# Side-chain replacements in a nanobody against an actinomycete carrier domain

The surface this nanobody covers is a helical face and an adjoining loop of a carrier domain-containing protein from Actinomycetes. It is rich in acidic residues, with nonpolar and small polar side chains between them.

Target sequence: MTTIDTDEIQARVTSFIVDHLLGSESAGELDADSPLLEWGVLNSMNTARLLTFIREELHVSVPPTAITGRHFRSINTITSLVRSLLPTEVASA

Starting nanobody (VHH) sequence: EVQLVESGGGLVQPGRSLTLSCAASGSISDQIYMGWYRQAPGKQRELVAAIIRSWFFRADSVKGRFTISRDNAKNSIYLQMNSLRPEDTALYYCARHDIYYSGYFYWGQGTQVTVSS

Co-folded model of the target and the binder:
């Protein structure tokens, strides 16, 4: 992965949340702004699991000051946080 | 080594329907993320709809009009597009990601949808 693709980050975060945090028998419709924190999906244990995933699979270490309710409210805000913590590299087009 | 082949694009009049298909060369399962993305000229690529397990996602702009589905036996996903509008004109891509850790992200070559009178 030489250039960071926001769609790939979002898909990987989404896949982890659905497969590991929402339970195998759950069903429904989500969007990137679904308020997972307010739904109780991202409790302290699940947030720690998500942080481990982000570090190990996306190679991003989230600083403690960034572990906030605003950043961890939804798939969209989590994706934006991860993107912001990746090294910036200007790619043509 | 997964290959994704999209089909079903074309030129259609506003208000009409199309069904896009994406066939994967390898087996798919409920745990594999599959999705449709689109990119219009000069615009950023955007997620249209995605499915993993029993959860699905749709962009707000297509809710009520587009439906994603998956047929594991045919190794395929589909996008049913109803009530097409000129702003749906784009190159539509199929994407796949295996959620089991270091899985690769695969993209198809895309199929063109043009909505014009």
């Amino acid at each position: 992965m030489t250039t960071i693709d926001t769609d790939e980050i979002q898909a990987r975060v989404t896949s982890f949340i659905v497969d590991h945090l929402l339970g195998s028998e759950s069903a429904g419709e989500l969007d990137a702004d679904s308020p997972l924190l307010e739904w109780g999906v991202l409790n302290s244990m699940n947030t720690a699991r998500l942080l481990t995933f982000i570090r190990e699979e996306l190679h991003v270490s989230v600083p403690p000051t960034a572990i906030t309710g605003r950043h961890f409210r939804s798939i969209n805000t989590i994706t934006s946080l991860v993107r912001s913590l990746l090294p910036t590299e200007v790619a043509s087009a | 080594e997964v290959q994704l082949v999209e089909s079903g694009g074309g030129l259609v009049q506003p208000g009409r329907s199309l069904t896009l298909s994406c066939a994967a060369s390898g087996s798919i399962s409920d745990q594999i993320y599959m999705g449709w993305y689109r990119q219009a000229p000069g615009k950023q690529r955007e997620l249209v709809a995605a499915i993993i397990r029993s959860w699905f996602f749709r962009a707000d702009s297509v809710k009520g009009r587009f439906t994603i589905s998956r047929d594991n036996a045919k190794n395929s996903i589909y996008l049913q597009m109803n009530s097409l509008r000129p702003e749906d004109t784009a190159l539509y891509y199929c994407a796949r990601h295996d959620i089991y850790y270091s899985g690769y992200f695969y993209w198809g070559q895309g199929t063109q949808v043009t909505v014009s009178s």

All structures and outcomes here are computed predictions, untested by experiment. Numbering runs sequentially along each chain and follows no antibody scheme. Each variant carries one replacement in the binder and is compared with the template, meaning the best design so far.

## F57Y

Does the F57Y variant show enhanced predicted affinity over the starting template?

Result: No, diminished. In CDR2, F57 rests against target T14, V18 and L30, whereas the tyrosine variant cannot be placed reliably on the target. The added hydroxyl may be costly to bury in this largely nonpolar patch. F57 stays.

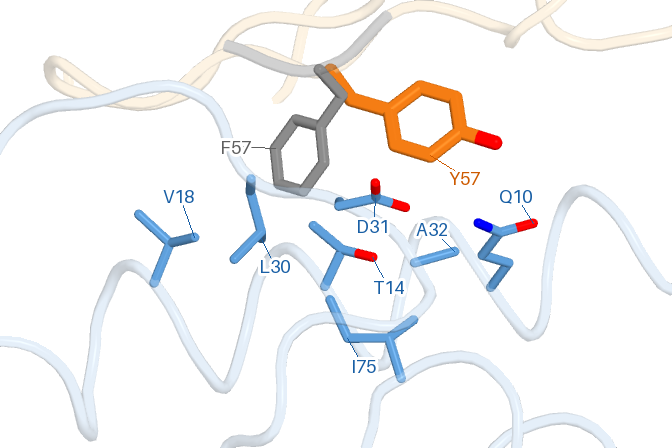
F57Y near target T14, V18, L30 and I75, with the old side chain gray, the new one orange and target residues blue. Throughout, dashed lines are the polar contacts of just the one model drawn; only those that persist from model to model count as bonds in the text.

## F105Y

Which label fits F105Y: beneficial, detrimental or neutral?

Result: Detrimental, by prediction. F105 in CDR3 lies against target E8 and A11. With tyrosine, the binding arrangement becomes uncertain, so there are no new contacts to interpret. Possibly the site has little room for a longer aromatic side chain.

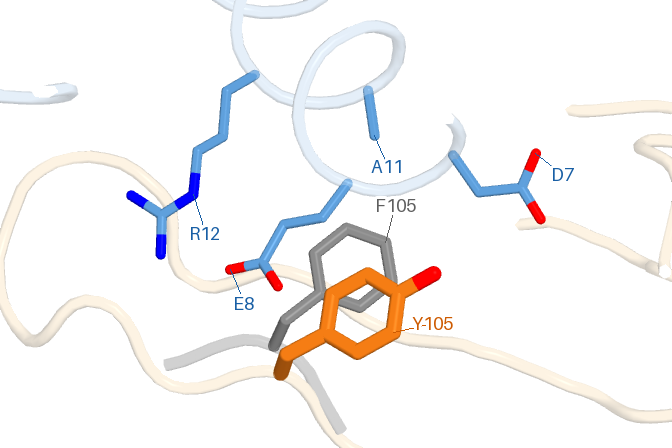
F105Y beside target D7, E8, A11 and R12.

## R53H

What is the verdict on R53H: a help, a hindrance or neither for binding?

Result: Neither, in the model. R53 in CDR2 forms a salt bridge with target D19 and also touches V18 and S24. Histidine keeps these neighbors and hydrogen-bonds to D19, which may make up for the lost charge pair. Binder W55 loses contacts with target S26 and E29 at no evident net cost. The template keeps R53.

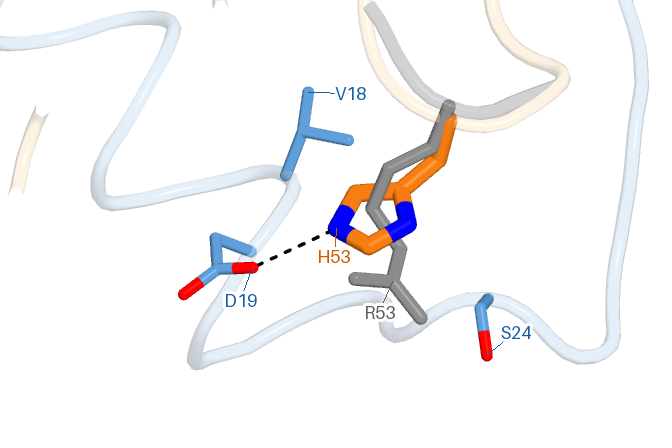
R53H with target V18, D19 and S24.

## Y101W

Is the Y101W variant expected to bind more tightly than the template?

Result: No, comparably. Y101 in CDR3 leans on target E57, and tryptophan only grazes that residue. The larger ring finds no additional surface to cover, suggesting that aromatic bulk matters little here. The template is unchanged.

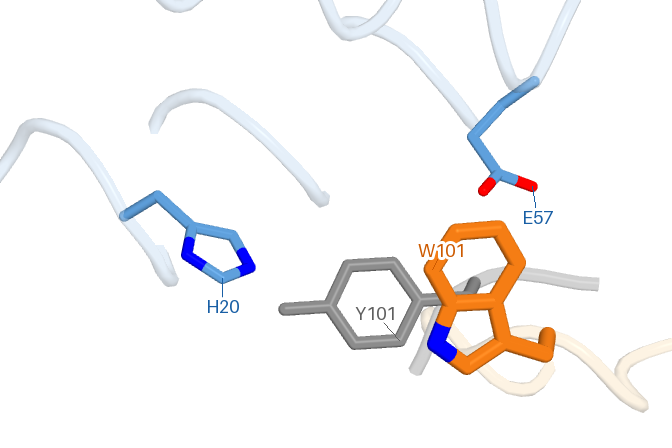
Y101W near target H20 and E57.

## F105S

Is F105S beneficial, detrimental or neutral?

Result: Beneficial for predicted binding. Serine gives up the ring's contact with target A11, still touches E8 and gains a hydrogen bond to R12. Elsewhere, binder F57 picks up target D31 and I75, binder H97 shifts from target R12 to E8, and binder W55 loses a hydrogen bond to target S26.

Since tyrosine also offers a hydroxyl yet fares worse, the likely advantage is a polar group on a short side chain, which can fit beside these charged residues. F105S joins the template.

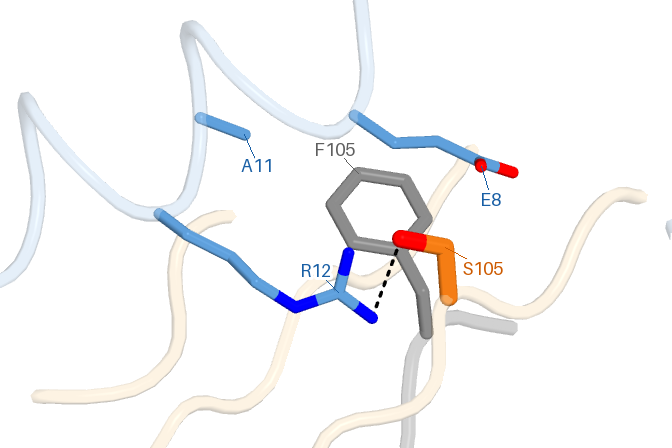
F105S beside target E8, A11 and R12.

## I52T

Does I52T help binding, hinder it or do neither?

Result: A large hindrance, by prediction. I52 in CDR2 sits against target S15 and V18, and the threonine variant yields no dependable model of the complex. Threonine is branched like isoleucine but smaller and more polar, so it probably covers V18 less well. I52 stays.

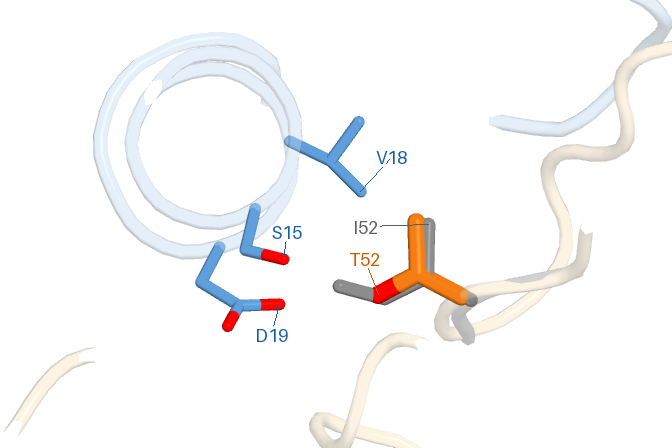
I52T with target S15, V18 and D19.

## G103D

Does G103D enhance modelled affinity over the template?

Result: No, it diminishes it. The backbone of G103 in CDR3 hydrogen-bonds to target R12, while aspartate makes no lasting contact with the target. Binder H97 and W107 also lose their contacts with target E8. Although an acid might seem a natural partner for arginine, no salt bridge appears. Glycine may allow a loop shape that aspartate disfavors, and it is retained.

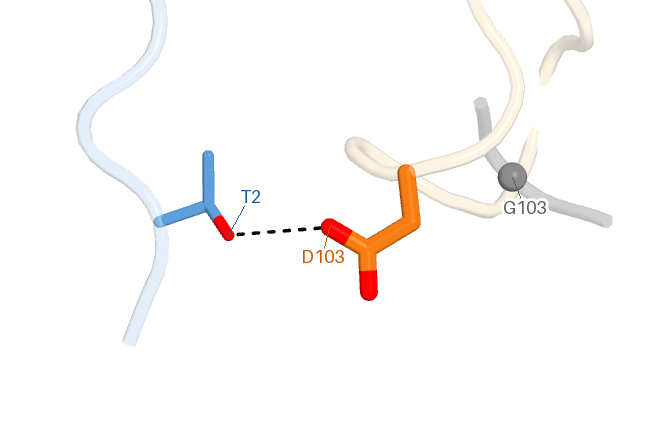
G103D with target T2, the old binder laid onto the new pose.

## I52N

Which label suits I52N: beneficial, detrimental or neutral?

Result: Strongly detrimental in the prediction. Isoleucine's fit against target S15 and V18 gives way to a complex whose arrangement is uncertain. Asparagine and threonine differ in shape yet both fare far worse, which points to a need for nonpolar surface at binder position 52.

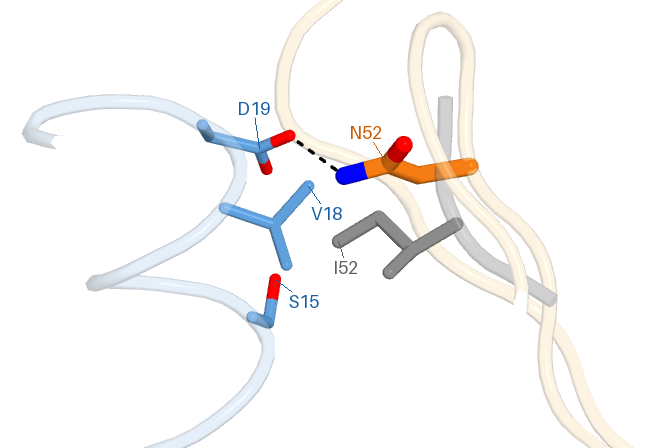
I52N beside target S15, V18 and D19.

## W55V

Is W55V a help, a hindrance or neither?

Result: A help to predicted binding. W55 in CDR2 spreads over target V18, L22 and the loop from S26 to L30, and in this template it hydrogen-bonds to the S26 backbone. Valine keeps only the packing with V18, S26 and L30. Binder D98 gains a backbone hydrogen bond to target R12, while binder W107 loses its bond to target E8.

Touching more of the target is not always an advantage. A compact nonpolar group may let CDR2 settle more easily against the loop, though the contacts alone do not establish this. W55V is carried forward.

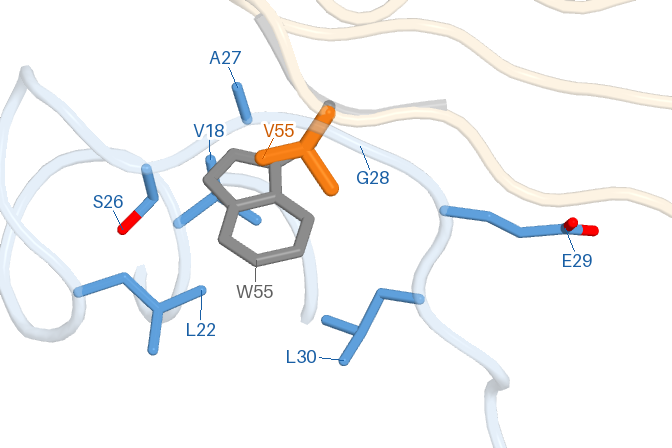
W55V with target V18, L22 and S26 through L30.

## F56T

Does the F56T variant have higher computed affinity than the template?

Result: No, much lower. F56 in CDR2 makes backbone-to-backbone hydrogen bonds with target G28 and L30, and lies against G28 and E29. Threonine preserves the bonds but loses the packing. In addition, binder D60 comes near the like-charged target D33, and binder D98 loses its bond to target R12. Backbone pairing alone seems insufficient without a broad side chain covering the loop. F56 stays.

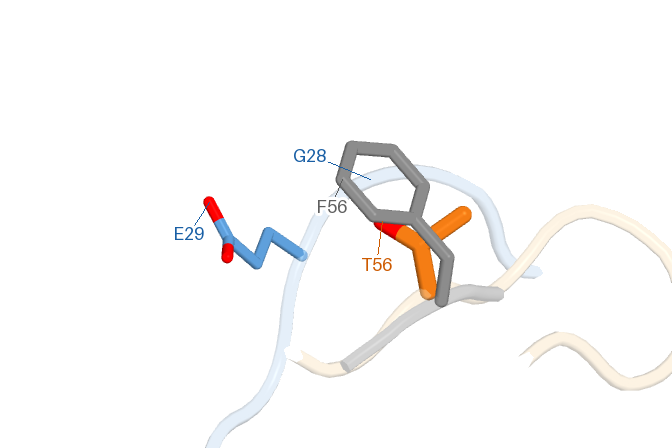
F56T against target G28 and E29.

## F57Y alongside F105S and W55V

On the present template, is F57Y beneficial, detrimental or neutral?

Result: Predicted to be highly detrimental. Binder F57 now nestles among target T14, L30, D31 and I75, and the tyrosine variant again has no trustworthy placement. A loss on both templates strengthens the inference that this patch accommodates a plain ring better than one bearing a hydroxyl.

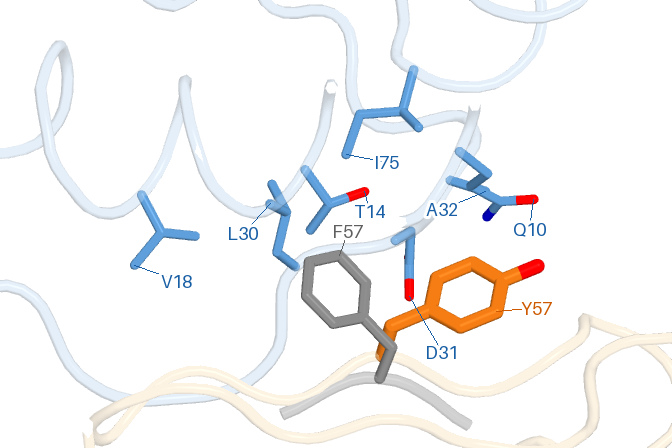
F57Y among target T14, V18, L30, D31 and I75.

## Y33I

What is the verdict on Y33I: help, hindrance or neither?

Result: A major hindrance in the model. Y33 in CDR1 covers target A11 and T14 on the helix. With isoleucine, it is unclear how the nanobody would sit. A flat ring may span these small side chains in a way that a shorter, branched group cannot. Y33 is kept.

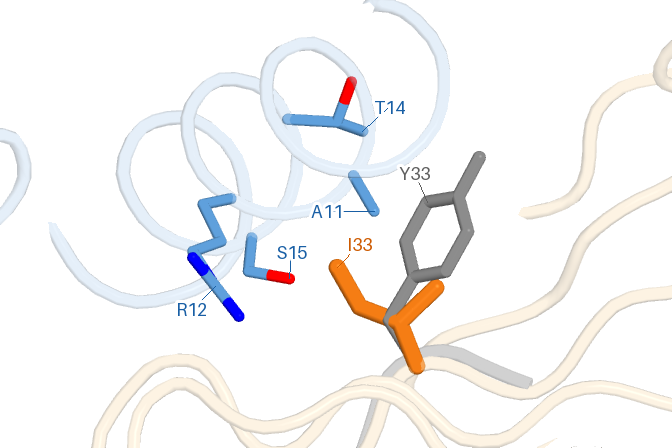
Y33I near target A11, R12, T14 and S15, the variant laid onto the earlier design's pose.

## F56Y

Does F56Y show enhanced predicted affinity over the template?

Result: No, comparable. Tyrosine reproduces both the backbone bonds to target G28 and L30 and the packing against G28 and E29. Set beside F56T, this suggests that the ring is the useful feature. The hydroxyl disfavored at binder position 57 is tolerated one residue away, but the template keeps F56.

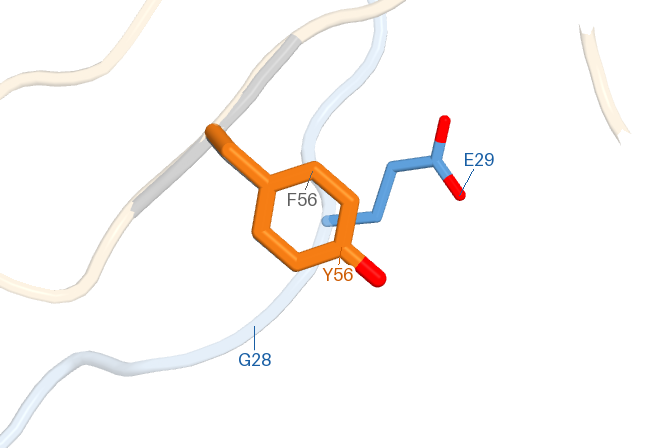
F56Y against target G28 and E29.

## Y101V

Should Y101V be labelled beneficial, detrimental or neutral?

Result: Neutral, as computed. In this template Y101 has no persistent contact with the target, and neither does valine, which probably explains why the ring is dispensable. The backbone bond from binder D98 to target R12 disappears without apparent penalty. The replacement is not adopted.

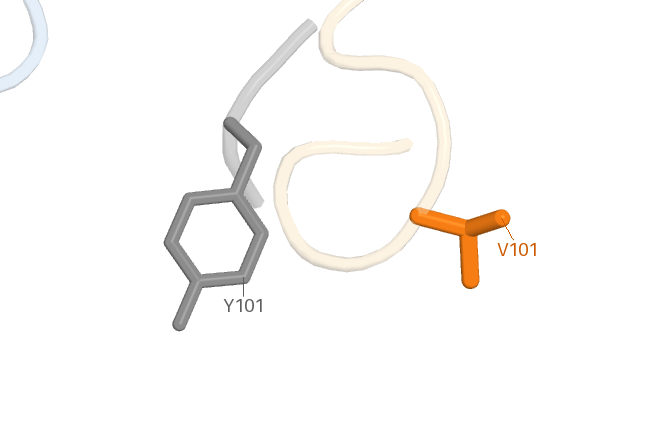
Y101V with the old binder laid onto the new pose and no target residue close enough to draw.

## Y33Q

Would Y33Q help binding, hinder it or do neither?

Result: It is expected to hinder binding greatly. Glutamine still touches target A11 and adds a hydrogen bond to its backbone, but loses tyrosine's contact with T14. Binder D98 also lets go of target R12. With both a nonpolar and a polar substitute faring far worse, the ring's broad coverage of the helix looks more valuable than the new bond. Y33 stays.

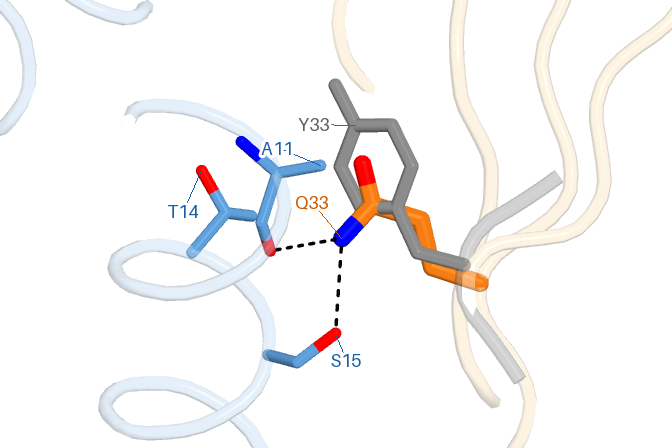
Y33Q with target A11, T14 and S15.

## Y101P

Is the modelled affinity of the Y101P variant enhanced over the template?

Result: Yes, enhanced. Tyrosine has no stable hold on the target here, and proline merely brushes target E57. The more telling changes lie elsewhere: binder Y100 trades a hydrogen bond to target H20 for packing against H20 and F53. Binder W107 regains its bond to target E8, and binder D98 loses its bond to target R12.

Because tryptophan and valine make little difference at this position, proline plausibly acts through the backbone, restricting CDR3 to a shape that presents Y100 well. Y101P joins the template.

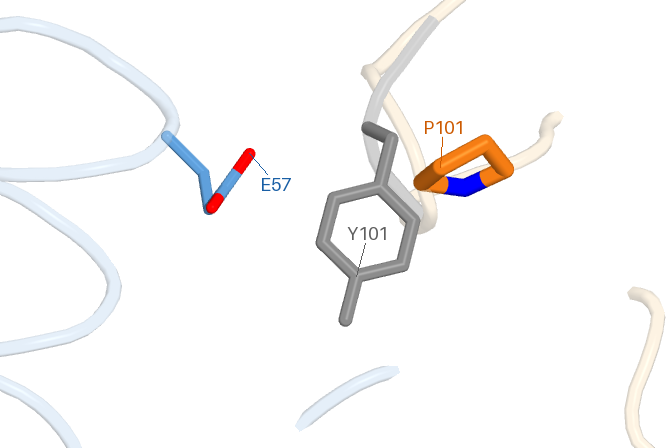
Y101P near target E57.

## R53Y

Which describes R53Y: beneficial, detrimental or neutral?

Result: Markedly detrimental, by prediction. Arginine's salt bridge to target D19 becomes a hydrogen bond, with the tyrosine lying against D19 and S24. Contacts also drop away in CDR3, between binder H97 and target E8, binder I99 and target F16, and binder S105 and target R12.

Histidine gives up the same salt bridge at little cost on the starting template, so charge may be only part of the explanation. The larger ring may shift how the nanobody sits. R53 stays.

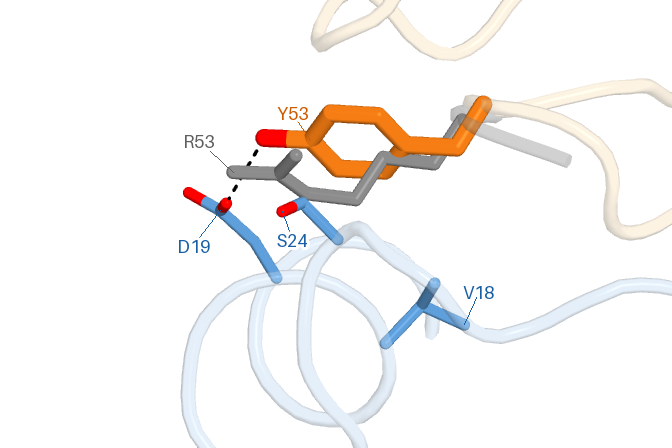
R53Y beside target V18, D19 and S24.

## Y104D

Is Y104D a help, a hindrance or neither for binding?

Result: A predicted hindrance. At this CDR3 position, tyrosine and aspartate alike only skim target R12, and binder G103 even gains a backbone bond to R12. The contacts do not explain the loss. Added negative charge near an acidic target, or weaker support for the loop, could contribute. Y104 is retained.

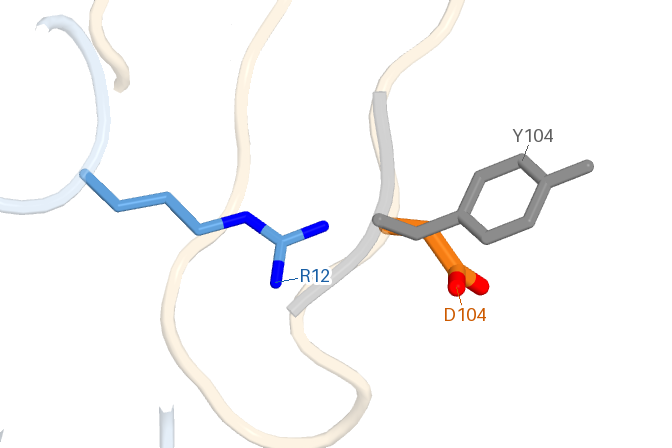
Y104D near target R12.

## Y100L

Does the Y100L variant show enhanced computed affinity over the template?

Result: No, diminished. Y100 in CDR3 reaches target H20, F53 and E57, while leucine keeps only E57. The loss of packing against the target's histidine and phenylalanine rings is the likely cost, consistent with the proposed role of binder P101. Y100 stays.

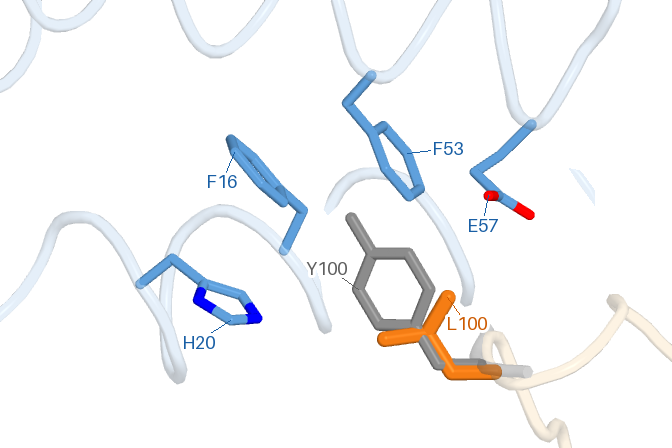
Y100L among target F16, H20, F53 and E57.

## F105S, W55V and Y101P together

The best design of the series carries F105S, W55V and Y101P. It ranks far above the starting nanobody in predicted binding, and its interface is modelled with confidence.

Final sequence: EVQLVESGGGLVQPGRSLTLSCAASGSISDQIYMGWYRQAPGKQRELVAAIIRSVFFRADSVKGRFTISRDNAKNSIYLQMNSLRPEDTALYYCARHDIYPSGYSYWGQGTQVTVSS

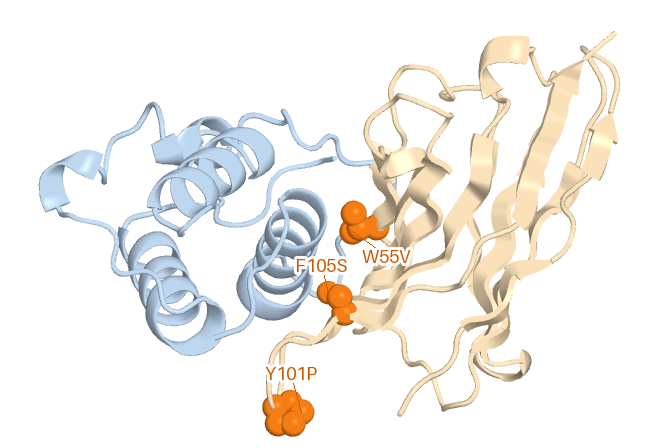
The whole final complex, with the target pale blue, the binder pale orange and side chains that differ from the start as orange spheres.

## What does this target want from a binder?

The predictions favor aromatic and nonpolar side chains at the center of the interface. Binder Y33 covers the target helix at A11, T14 and S15, and binder I52 meets target S15 and V18. Binder F57 occupies the patch around target V18, L30 and I75. Along the target loop, compact valine is preferred to tryptophan at binder position 55, while position 56 does well with phenylalanine or tyrosine alongside its backbone hydrogen bonds.

In CDR3, the models favor a small polar serine at 105 beside target E8 and R12, and tyrosine at 100 against target H20 and F53, followed by proline at 101. Around the edge, binder R53 pairs with target D19. Binder R45, R58 and K63 also form salt bridges with the target's acids, though no variant tests them.

The predictions argue against small polar residues at binder position 52, a hydroxyl on the ring at 57, tyrosine at 53 or 105, aspartate at 103 or 104, and removal of the rings at 33, 56 or 100.